# Mutating a minibinder against a GNAT family N-acetyltransferase

The target is a GNAT family N-acetyltransferase from Actinomycetes, and the chain used here may be one domain of the full protein. The binding site centres on its N-terminal strand and the face of a neighbouring helix.

Target sequence: MKITVRSAAEVDLPALLALYSELNPDDAPLPEASAGAIWAAMSRQQGRTILVAEAGGAVAGTADCIVMPNLTRGGRAILFVENVVVAGSFQRQGVGRQLMEAVVRLGESVGCYKVQLLAADDAYVHTFYEACGFKALAEGFRRYIR

Starting minibinder, 80 residues: MRELVAEFDLENVPFKEDDAEVEGEGDELRIRVDDDEPIVVPKADLKAQKPFFIQIMEDDSPKAYLLIVDENRLRIYRLD

In silico complex, binder last:
Amino acid sequence: MKITVRSAAEVDLPALLALYSELNPDDAPLPEASAGAIWAAMSRQQGRTILVAEAGGAVAGTADCIVMPNLTRGGRAILFVENVVVAGSFQRQGVGRQLMEAVVRLGESVGCYKVQLLAADDAYVHTFYEACGFKALAEGFRRYIR
Amino acid sequence: MRELVAEFDLENVPFKEDDAEVEGEGDELRIRVDDDEPIVVPKADLKAQKPFFIQIMEDDSPKAYLLIVDENRLRIYRLD
């Protein structure tokens, strides 16, 4: 199966919202007009790239990447990744692996020295990222803001 | 690592040089680098301050590119 990973465009918003509903099924749906306004704000962010994986003529997965410029490590940047999801109908077909390979390749191409994310505390998720070459090297801390 | 493989003004489309061919029709650019599979990019997806990334994986050999538009100049980089 041919898999293409590419930068997302505004036309991808309906497919992205569908993927995000799989990632967070308890979220209230985001209206398309609100999604459009948020997309415009994201488009103004330097270093922000949403990637989509296409397979079989469909958007099968996505990852949201942001470059953090950095004053340490010789001034090399860090790529942060959020909201990684592969549609259930496309799982176990190599989509997730190709998506994460593209994420790493993107980070390298724009001067990042590492790719960093917080994985859910779930054995399947940990196995997936380890198979993609990631290592659990630090503890993630999170504090929700009301 | 990235290698610059083409650079031109978008006003010069269609563009054809040794290793790159770019055609514009309607809302799209069609880009071929060497004998690689063509890349179809909607013109609206190319933003001046935002790189466009594409990776094509067929079986066992990825081809990946980074496209950067600055003021009307398109630069195409092949990625390792």
């Amino acid at each position: 199966m041919k898999i293409t990973v590419r930068s997302a465009a505004e036309v991808d918003l309906p497919a992205l919202l569908a993927l995000y509903s799989e990632l967070n099924p308890d979220d209230a749906p985001l209206p398309e007009a609100s999604a459009g306004a948020i997309w415009a704000a994201m488009s103004r962010q330097q270093g922000r790239t949403i990637l989509v994986a296409e397979a079989g003529g469909a958007v099968a997965g996505t990852a949201d990447c942001i470059v953090m410029p950095n004053l340490t490590r010789g001034g090399r940047a860090i790529l942060f990744v959020e909201n990684v999801v592969v549609a259930g109908s496309f799982q176990r077909q190599g989509v997730g692996r190709q998506l994460m390979e593209a994420v790493v390749r993107l980070g390298e191409s724009v001067g990042c020295y590492k790719v960093q994310l917080l994985a859910a505390d779930d054995a399947y998720v940990h196995t997936f990222y380890e198979a993609c070459g990631f290592k659990a090297l630090a503890e993630g801390f999170r504090r929700y803001i009301r | 690592m990235r290698e610059l493989v083409a650079e031109f003004d978008l006003e010069n489309v269609p563009f054809k040089e040794d290793d790159a061919e770019v055609e514009g029709e309607g809302d799209e650019l069609r880009i071929r680098v060497d004998d690689d599979e063509p890349i179809v990019v909607p013109k609206a997806d190319l933003k001046a301050q935002k790189p466009f990334f594409i990776q094509i994986m067929e079986d066992d050999s990825p081809k990946a590119y980074l496209l950067i538009v600055d003021e009307n100049r398109l630069r195409i980089y092949r990625l390792d």

In the starting design, the binder's sixth strand lies alongside the target's strand, with backbone hydrogen bonds from binder Phe53, Gln55 and Met57 to target Ser7, Val5 and Ile3, respectively. The same three binder residues extend their side chains toward the target helix, which carries Gln98, Ala102 and Arg105.

Nothing here has been measured: every structure and every effect on binding is a computational prediction. Each step makes one mutation in the running best and is compared with it.

## Step 1: Asp45Ala

Asp45, in the binder's first helix, rests against target Ala9. Where Asp45Ala is made, the binder's predicted affinity climbs, and the mutation is carried forward.

Ala45 has no lasting contact with the target. Elsewhere, binder Lys50 gains a hydrogen bond to the backbone of target Arg48, while binder Arg2 and Pro62 lose their contacts with target Ser109 and Arg105. Removing a carboxylate from beside a nonpolar residue may lower the cost of shedding water.

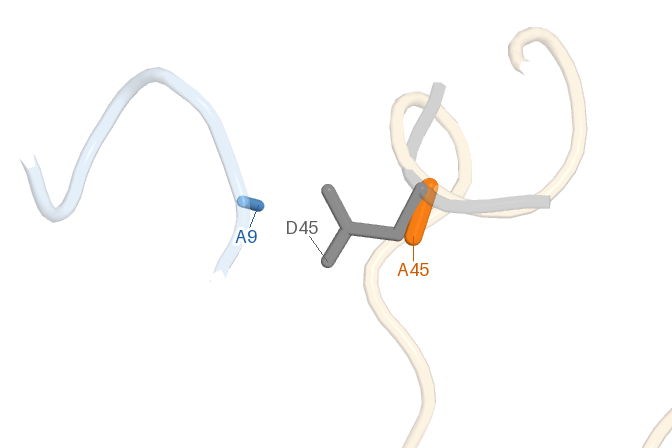
Asp45Ala near target Ala9, with the old side chain in gray, the new one in orange and the target residue in blue. Only one of the repeated predictions is pictured each time, with dashes for its possible hydrogen bonds; only those that persist from model to model count as bonds in the text.

## Step 2: Met57Val

Binder Met57 pairs its backbone with target Ile3 and lays its side chain against Gln98. I'd call Met57Val a predicted winner for binding the target, and it joins the running best.

Val57 keeps both interactions, so the contacts alone do not explain the gain. Valine is β-branched and favors extended backbones, which may steady the paired strand.

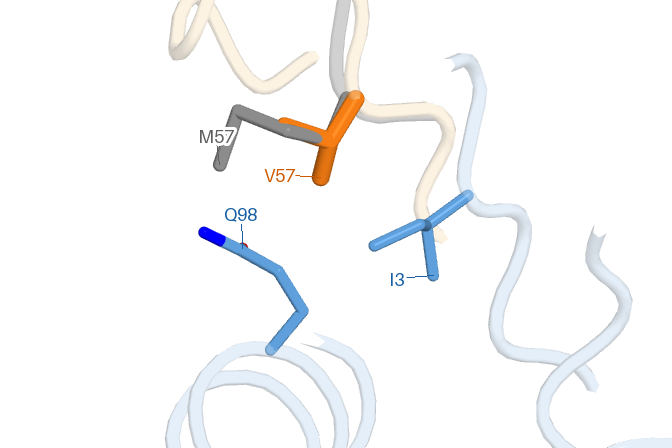
Met57Val with target Ile3 and Gln98.

## Step 3: Phe52Lys

Phe52, on the binder's pairing strand, lies across target Arg6 and Ser7. Here is the call for Phe52Lys: predicted binding is sharply down. Phe52 stays.

The variant cannot be placed reliably on the target, so its contacts are unknown. Plausibly, a flexible, positive side chain is a poor substitute for a flat ring beside an arginine.

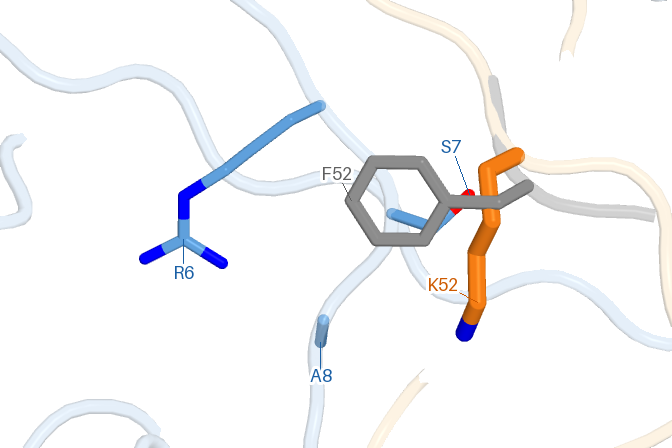
Phe52Lys with target Arg6, Ser7 and Ala8.

## Step 4: Asp80Lys

Asp80, the binder's C-terminal residue, hydrogen-bonds through its backbone to target Arg105. What Asp80Lys does to modelled binding, relative to the running best, is essentially nothing, and it is not kept.

Lys80 makes the same bond. An interaction that uses the backbone can apparently survive even a reversal of side-chain charge.

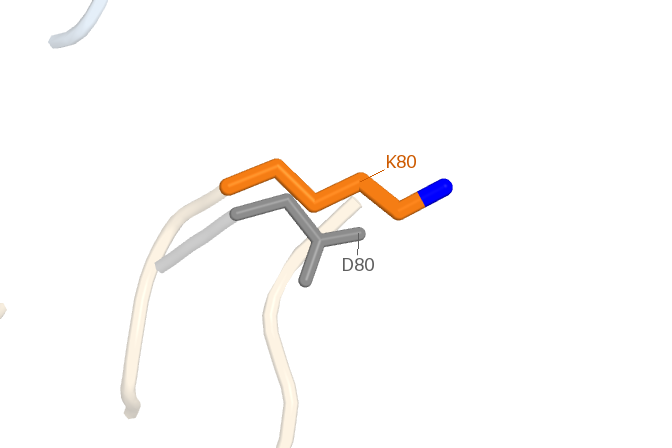
Asp80Lys, with no target residue close enough to be drawn.

## Step 5: Phe53Thr

Binder Phe53 hydrogen-bonds through its backbone to target Ser7 and nestles its ring among Leu51, Ala102, Arg105 and Leu106. The predicted outcome of Phe53Thr for engagement of the target is a large loss, so Phe53 remains.

Thr53 preserves the hydrogen bonds but none of the ring's contacts. Threonine is probably too short and polar to fill this largely hydrophobic patch, and strand pairing does not make up for it.

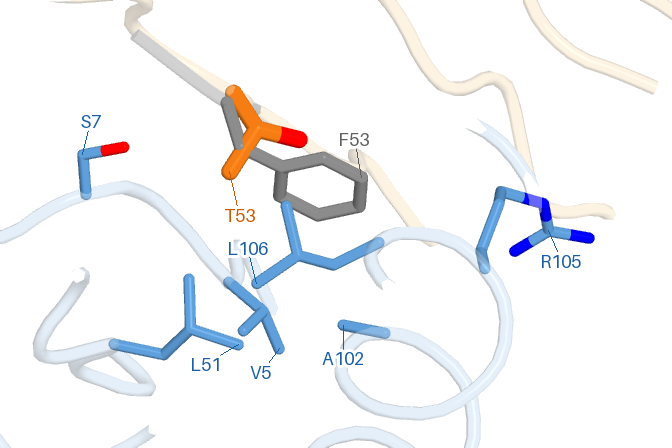
Phe53Thr with target Val5, Ser7, Leu51, Ala102, Arg105 and Leu106.

## Step 6: Leu79Thr

Leu79, on the binder's eighth strand, touches Arg105 and Ser109 of the target helix. With Leu79Thr in place, computed affinity slips, and the running best is unchanged.

Thr79 reaches only Ser109, and binder Ala64 also loses touch with target Arg105. The smaller, more polar side chain likely offers the helix less nonpolar surface.

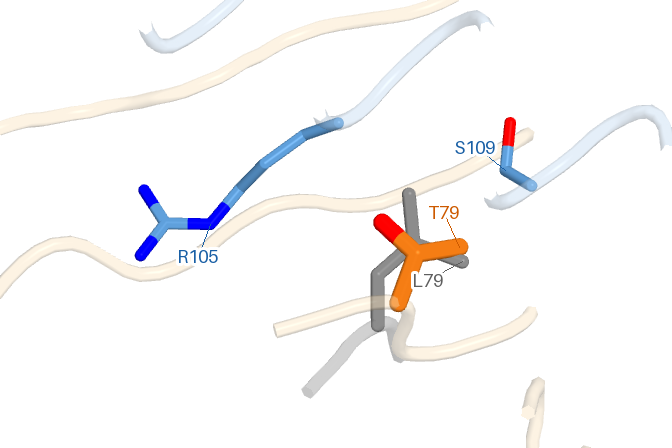
Leu79Thr with target Arg105 and Ser109.

## Step 7: Phe52Val

The ring of binder Phe52 covers target Arg6 and Ser7. I'd call Phe52Val a heavy loser for predicted binding, and it is set aside.

Val52 only grazes Ser7, and binder Ile54 loses contact with target Thr4. Being hydrophobic and suited to a strand is evidently not enough here; the breadth of the ring seems to matter.

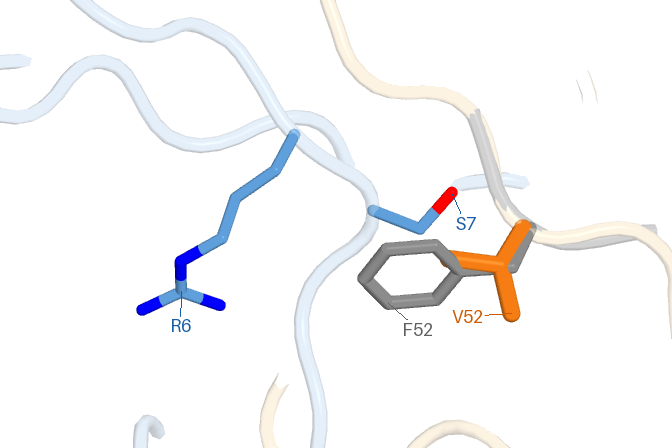
Phe52Val with target Arg6 and Ser7.

## Step 8: Leu79Lys

Binder Leu79 sits against target Arg105 and Ser109. The call for Leu79Lys is that modelled binding is down, so leucine stays.

Lys79 leans on target Glu108 and makes a backbone hydrogen bond to Arg105. Binder Arg2 gains contact with target Ser109, while binder Gln55 loses its hydrogen bond to Arg105. Together with the threonine result, this suggests that position 79 prefers a nonpolar side chain.

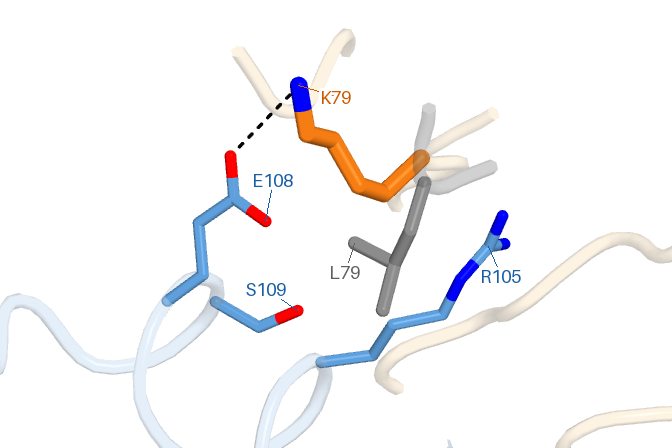
Leu79Lys with target Arg105, Glu108 and Ser109.

## Step 9: Ile54Leu

Binder Ile54 shares a face of the strand with Phe52 and contacts target Thr4 and Arg6. Relative to the running best, Ile54Leu is expected to reduce binding, and it is dropped.

Leu54 merely brushes target Thr4, Val5 and Arg6. The two side chains are isomers, which points to shape: isoleucine branches nearer the backbone, probably putting its bulk where the neighbouring strand can meet it.

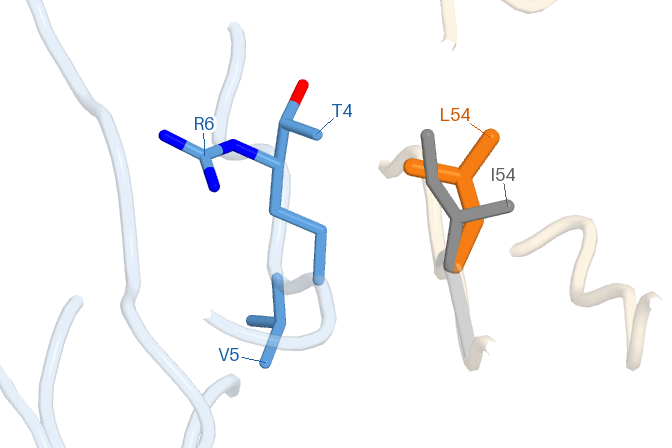
Ile54Leu with target Thr4, Val5 and Arg6.

## Step 10: Gln55Met

Binder Gln55 pairs with target Val5, touches Ala102, and hydrogen-bonds to Arg105 and the backbone of Gln98. The computed outcome of Gln55Met for engagement of the target is an improvement, and this variant becomes the running best.

Met55 keeps the strand pairing and settles against target Gln98, Glu101 and Ala102. Target Arg105 regains contact with binder Pro62 but loses it with Ala64 and Leu79. A flexible, nonpolar chain fitted to the helix may be worth more than the lost hydrogen bonds, which have to compete with water.

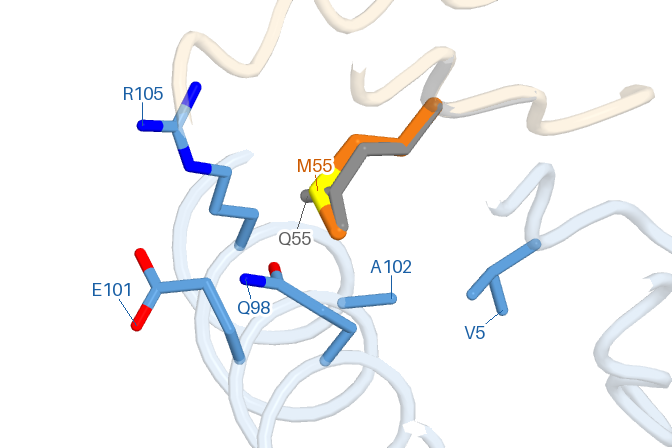
Gln55Met with target Val5, Gln98, Glu101, Ala102 and Arg105.

## Step 11: Phe52Ala

In the updated binder, Phe52 still spans target Arg6 and Ser7. Where Phe52Ala is made, predicted affinity falls, and the mutation is not adopted.

Ala52 makes only glancing contact with Ser7, although binder Lys50 now touches target Ser43. The missing ring is again the likely cause. The loss is milder than with valine, but the running best has changed in between, so the two are not directly comparable.

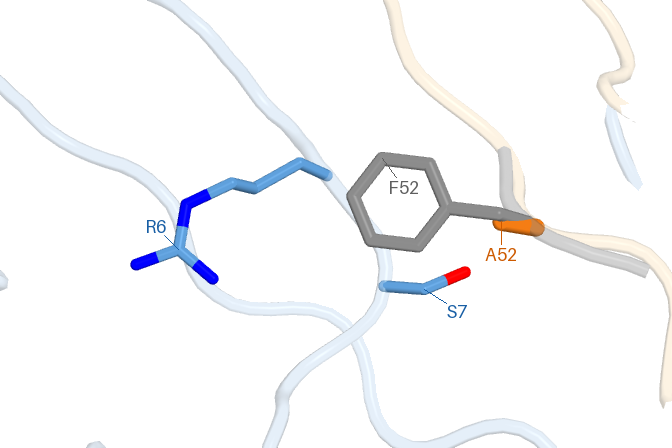
Phe52Ala with target Arg6 and Ser7.

## Step 12: Asp36Glu

Asp36 lies in a binder loop and makes no persistent contact with the target. I'd call Asp36Glu neutral for predicted binding, and the running best stands.

Glu36 does not engage the target either. Lengthening a side chain outside the interface while keeping its charge presumably changes little that the target can sense.

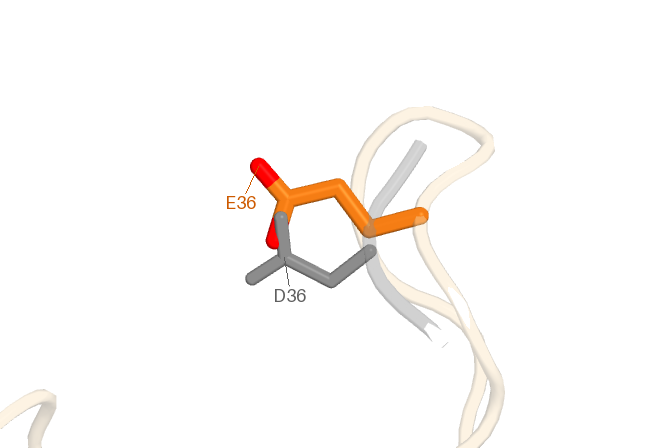
Asp36Glu, with no target residue near enough to show.

## Step 13: Gln49Gly

Gln49 is another binder loop residue without a regular partner on the target. Here is the call for Gln49Gly: computed binding is flat. Gln49 is retained.

Gly49 just skims target Gln46. The glutamine side chain appears to contribute little, and the loop seems to tolerate the extra flexibility.

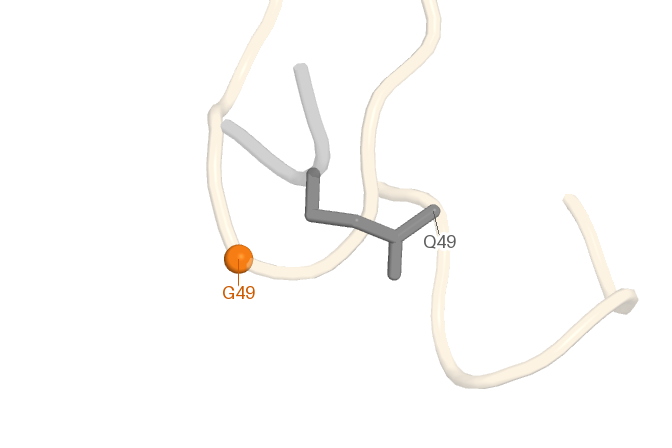
Gln49Gly, with the old binder laid onto the new pose and no target residue close enough to be drawn.

## Step 14: Pro62Glu

Pro62, on the binder's seventh strand, rests against target Arg105. Compared with the running best, Pro62Glu does essentially nothing to predicted binding and is not carried forward.

Glu62 forms a salt bridge with Arg105 but also approaches the like charge of target Glu101. Binder Leu79 gains a backbone hydrogen bond to Arg105, and binder Val57 loses its side-chain contact with target Ile3. These gains and costs may cancel, a reminder to judge a salt bridge along with its neighbours.

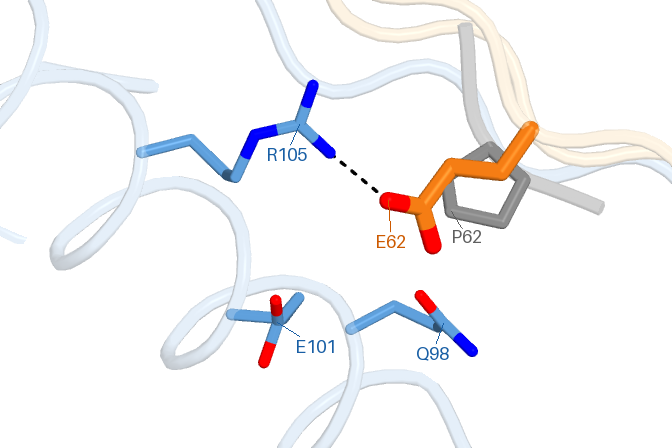
Pro62Glu with target Gln98, Glu101 and Arg105.

## Step 15: Phe52Tyr

Binder Phe52 presents its ring to target Arg6 and Ser7. The modelled outcome of Phe52Tyr for engagement of the target is no real change, so phenylalanine stays.

Tyr52 keeps the contact with Ser7, though not with Arg6, and binder Arg2 gains a hydrogen bond to the backbone of target Ser109. Tyrosine is tolerated where lysine, valine and alanine are not, which suggests that the aromatic ring is the useful feature.

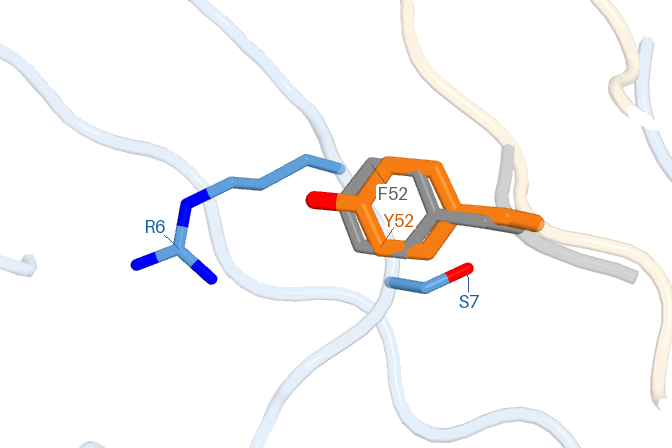
Phe52Tyr with target Arg6 and Ser7.

## Step 16: Pro62Ala

The ring of binder Pro62 meets target Arg105. Where Pro62Ala is made, predicted affinity is preserved, and the running best stays as it is.

Ala62 hardly reaches Arg105, but binder Met55 picks up a contact with that residue. Since proline, glutamate and alanine fare alike, position 62 probably carries little of the interface.

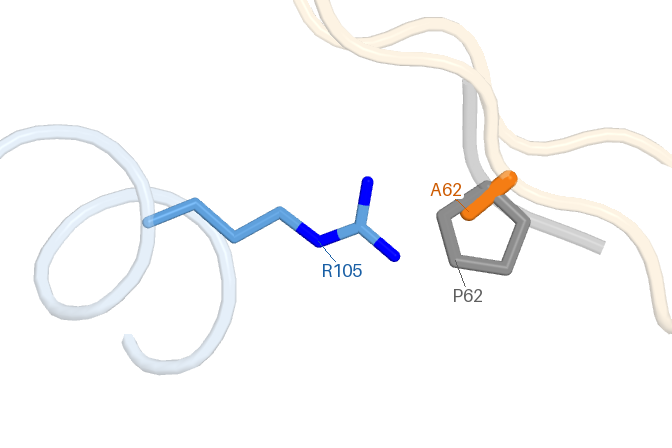
Pro62Ala with target Arg105.

## Step 17: Leu79Val

In the running best, binder Leu79 now touches only target Ser109. I'd call Leu79Val neutral for modelled binding, and it is not taken up.

Val79 contacts both Arg105 and Ser109 of the target. Binder Leu66 also meets Ser109, and binder Arg2 hydrogen-bonds to that serine's backbone. Valine is close to threonine in size, so polarity may explain the earlier loss better than length does, although threonine was tested before Gln55Met.

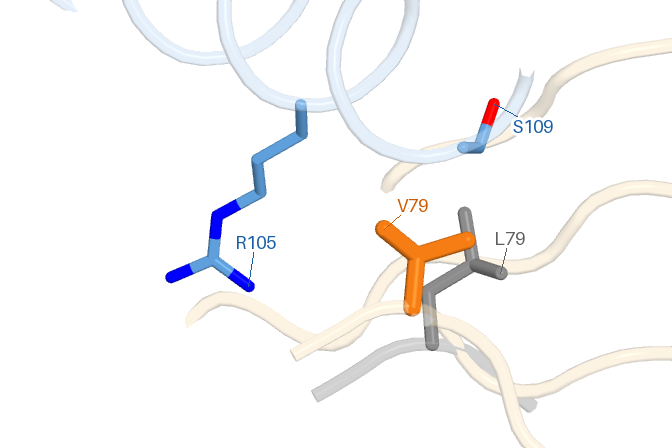
Leu79Val with target Arg105 and Ser109.

## Step 18: Val57Leu

Binder Val57 pairs with the backbone of target Ile3, and in the running best its side chain touches both Ile3 and Gln98. The call for Val57Leu is that expected binding is down, so valine is kept.

Leu57 retains the pairing and the Gln98 contact but loses the side-chain contact with Ile3, and binder Pro62 parts from target Arg105. Valine outperforms both methionine and leucine here, consistent with a preference for a compact, β-branched residue.

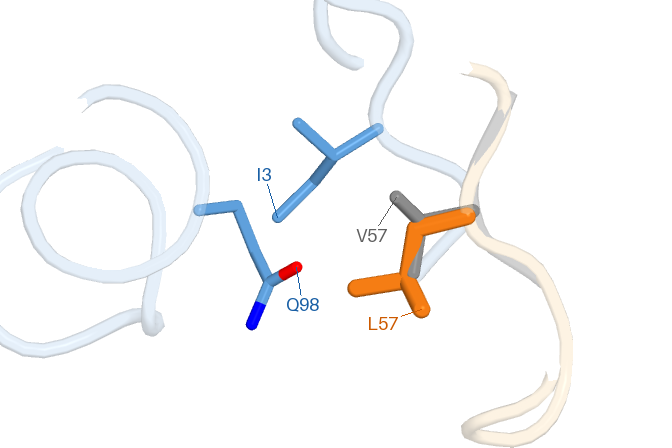
Val57Leu with target Ile3 and Gln98.

## The final design

The best design overall combines Asp45Ala, Met57Val and Gln55Met, and it is predicted to bind far better than the starting design, with a confidently modelled interface.

Final sequence: MRELVAEFDLENVPFKEDDAEVEGEGDELRIRVDDDEPIVVPKAALKAQKPFFIMIVEDDSPKAYLLIVDENRLRIYRLD

Several contacts flank the paired strands. Binder Lys50 hydrogen-bonds to the backbones of target Ser43, Gln45 and Arg48, and binder Pro42 touches target Ala9. Binder Glu58 and Asp60 form salt bridges with target Lys2 and Arg97, respectively. No step mutates these binder residues, so their importance is untested.

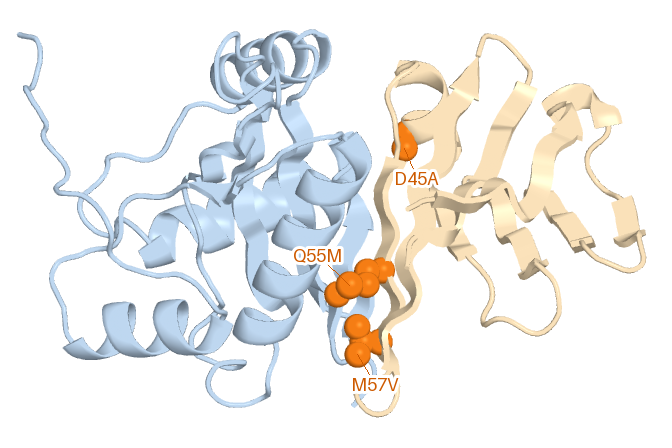
The whole final complex, with the target in pale blue, the binder in pale orange and the side chains that differ from the start as orange spheres.

## What this target wants from a binder

The predictions favor a binder strand that pairs with target Ile3, Val5 and Ser7 and has well-fitted side chains on both faces. Toward the target helix, they favor phenylalanine at binder position 53, flexible and nonpolar methionine at 55, and compact valine at 57. On the other face, over target Thr4, Arg6 and Ser7, they favor an aromatic ring at binder position 52 and β-branched isoleucine at 54.

At the edges of the interface, alanine is preferred to aspartate at binder position 45, and either leucine or valine suits 79. The substitutions tried at 36, 49, 62 and 80 make little predicted difference, even when they add a salt bridge.

The predictions argue against threonine or lysine at binder position 79 and against leucine in place of the β-branched residues at 54 and 57. Above all, they argue against giving up the rings at 52 and 53, where the largest modelled losses in binding occur.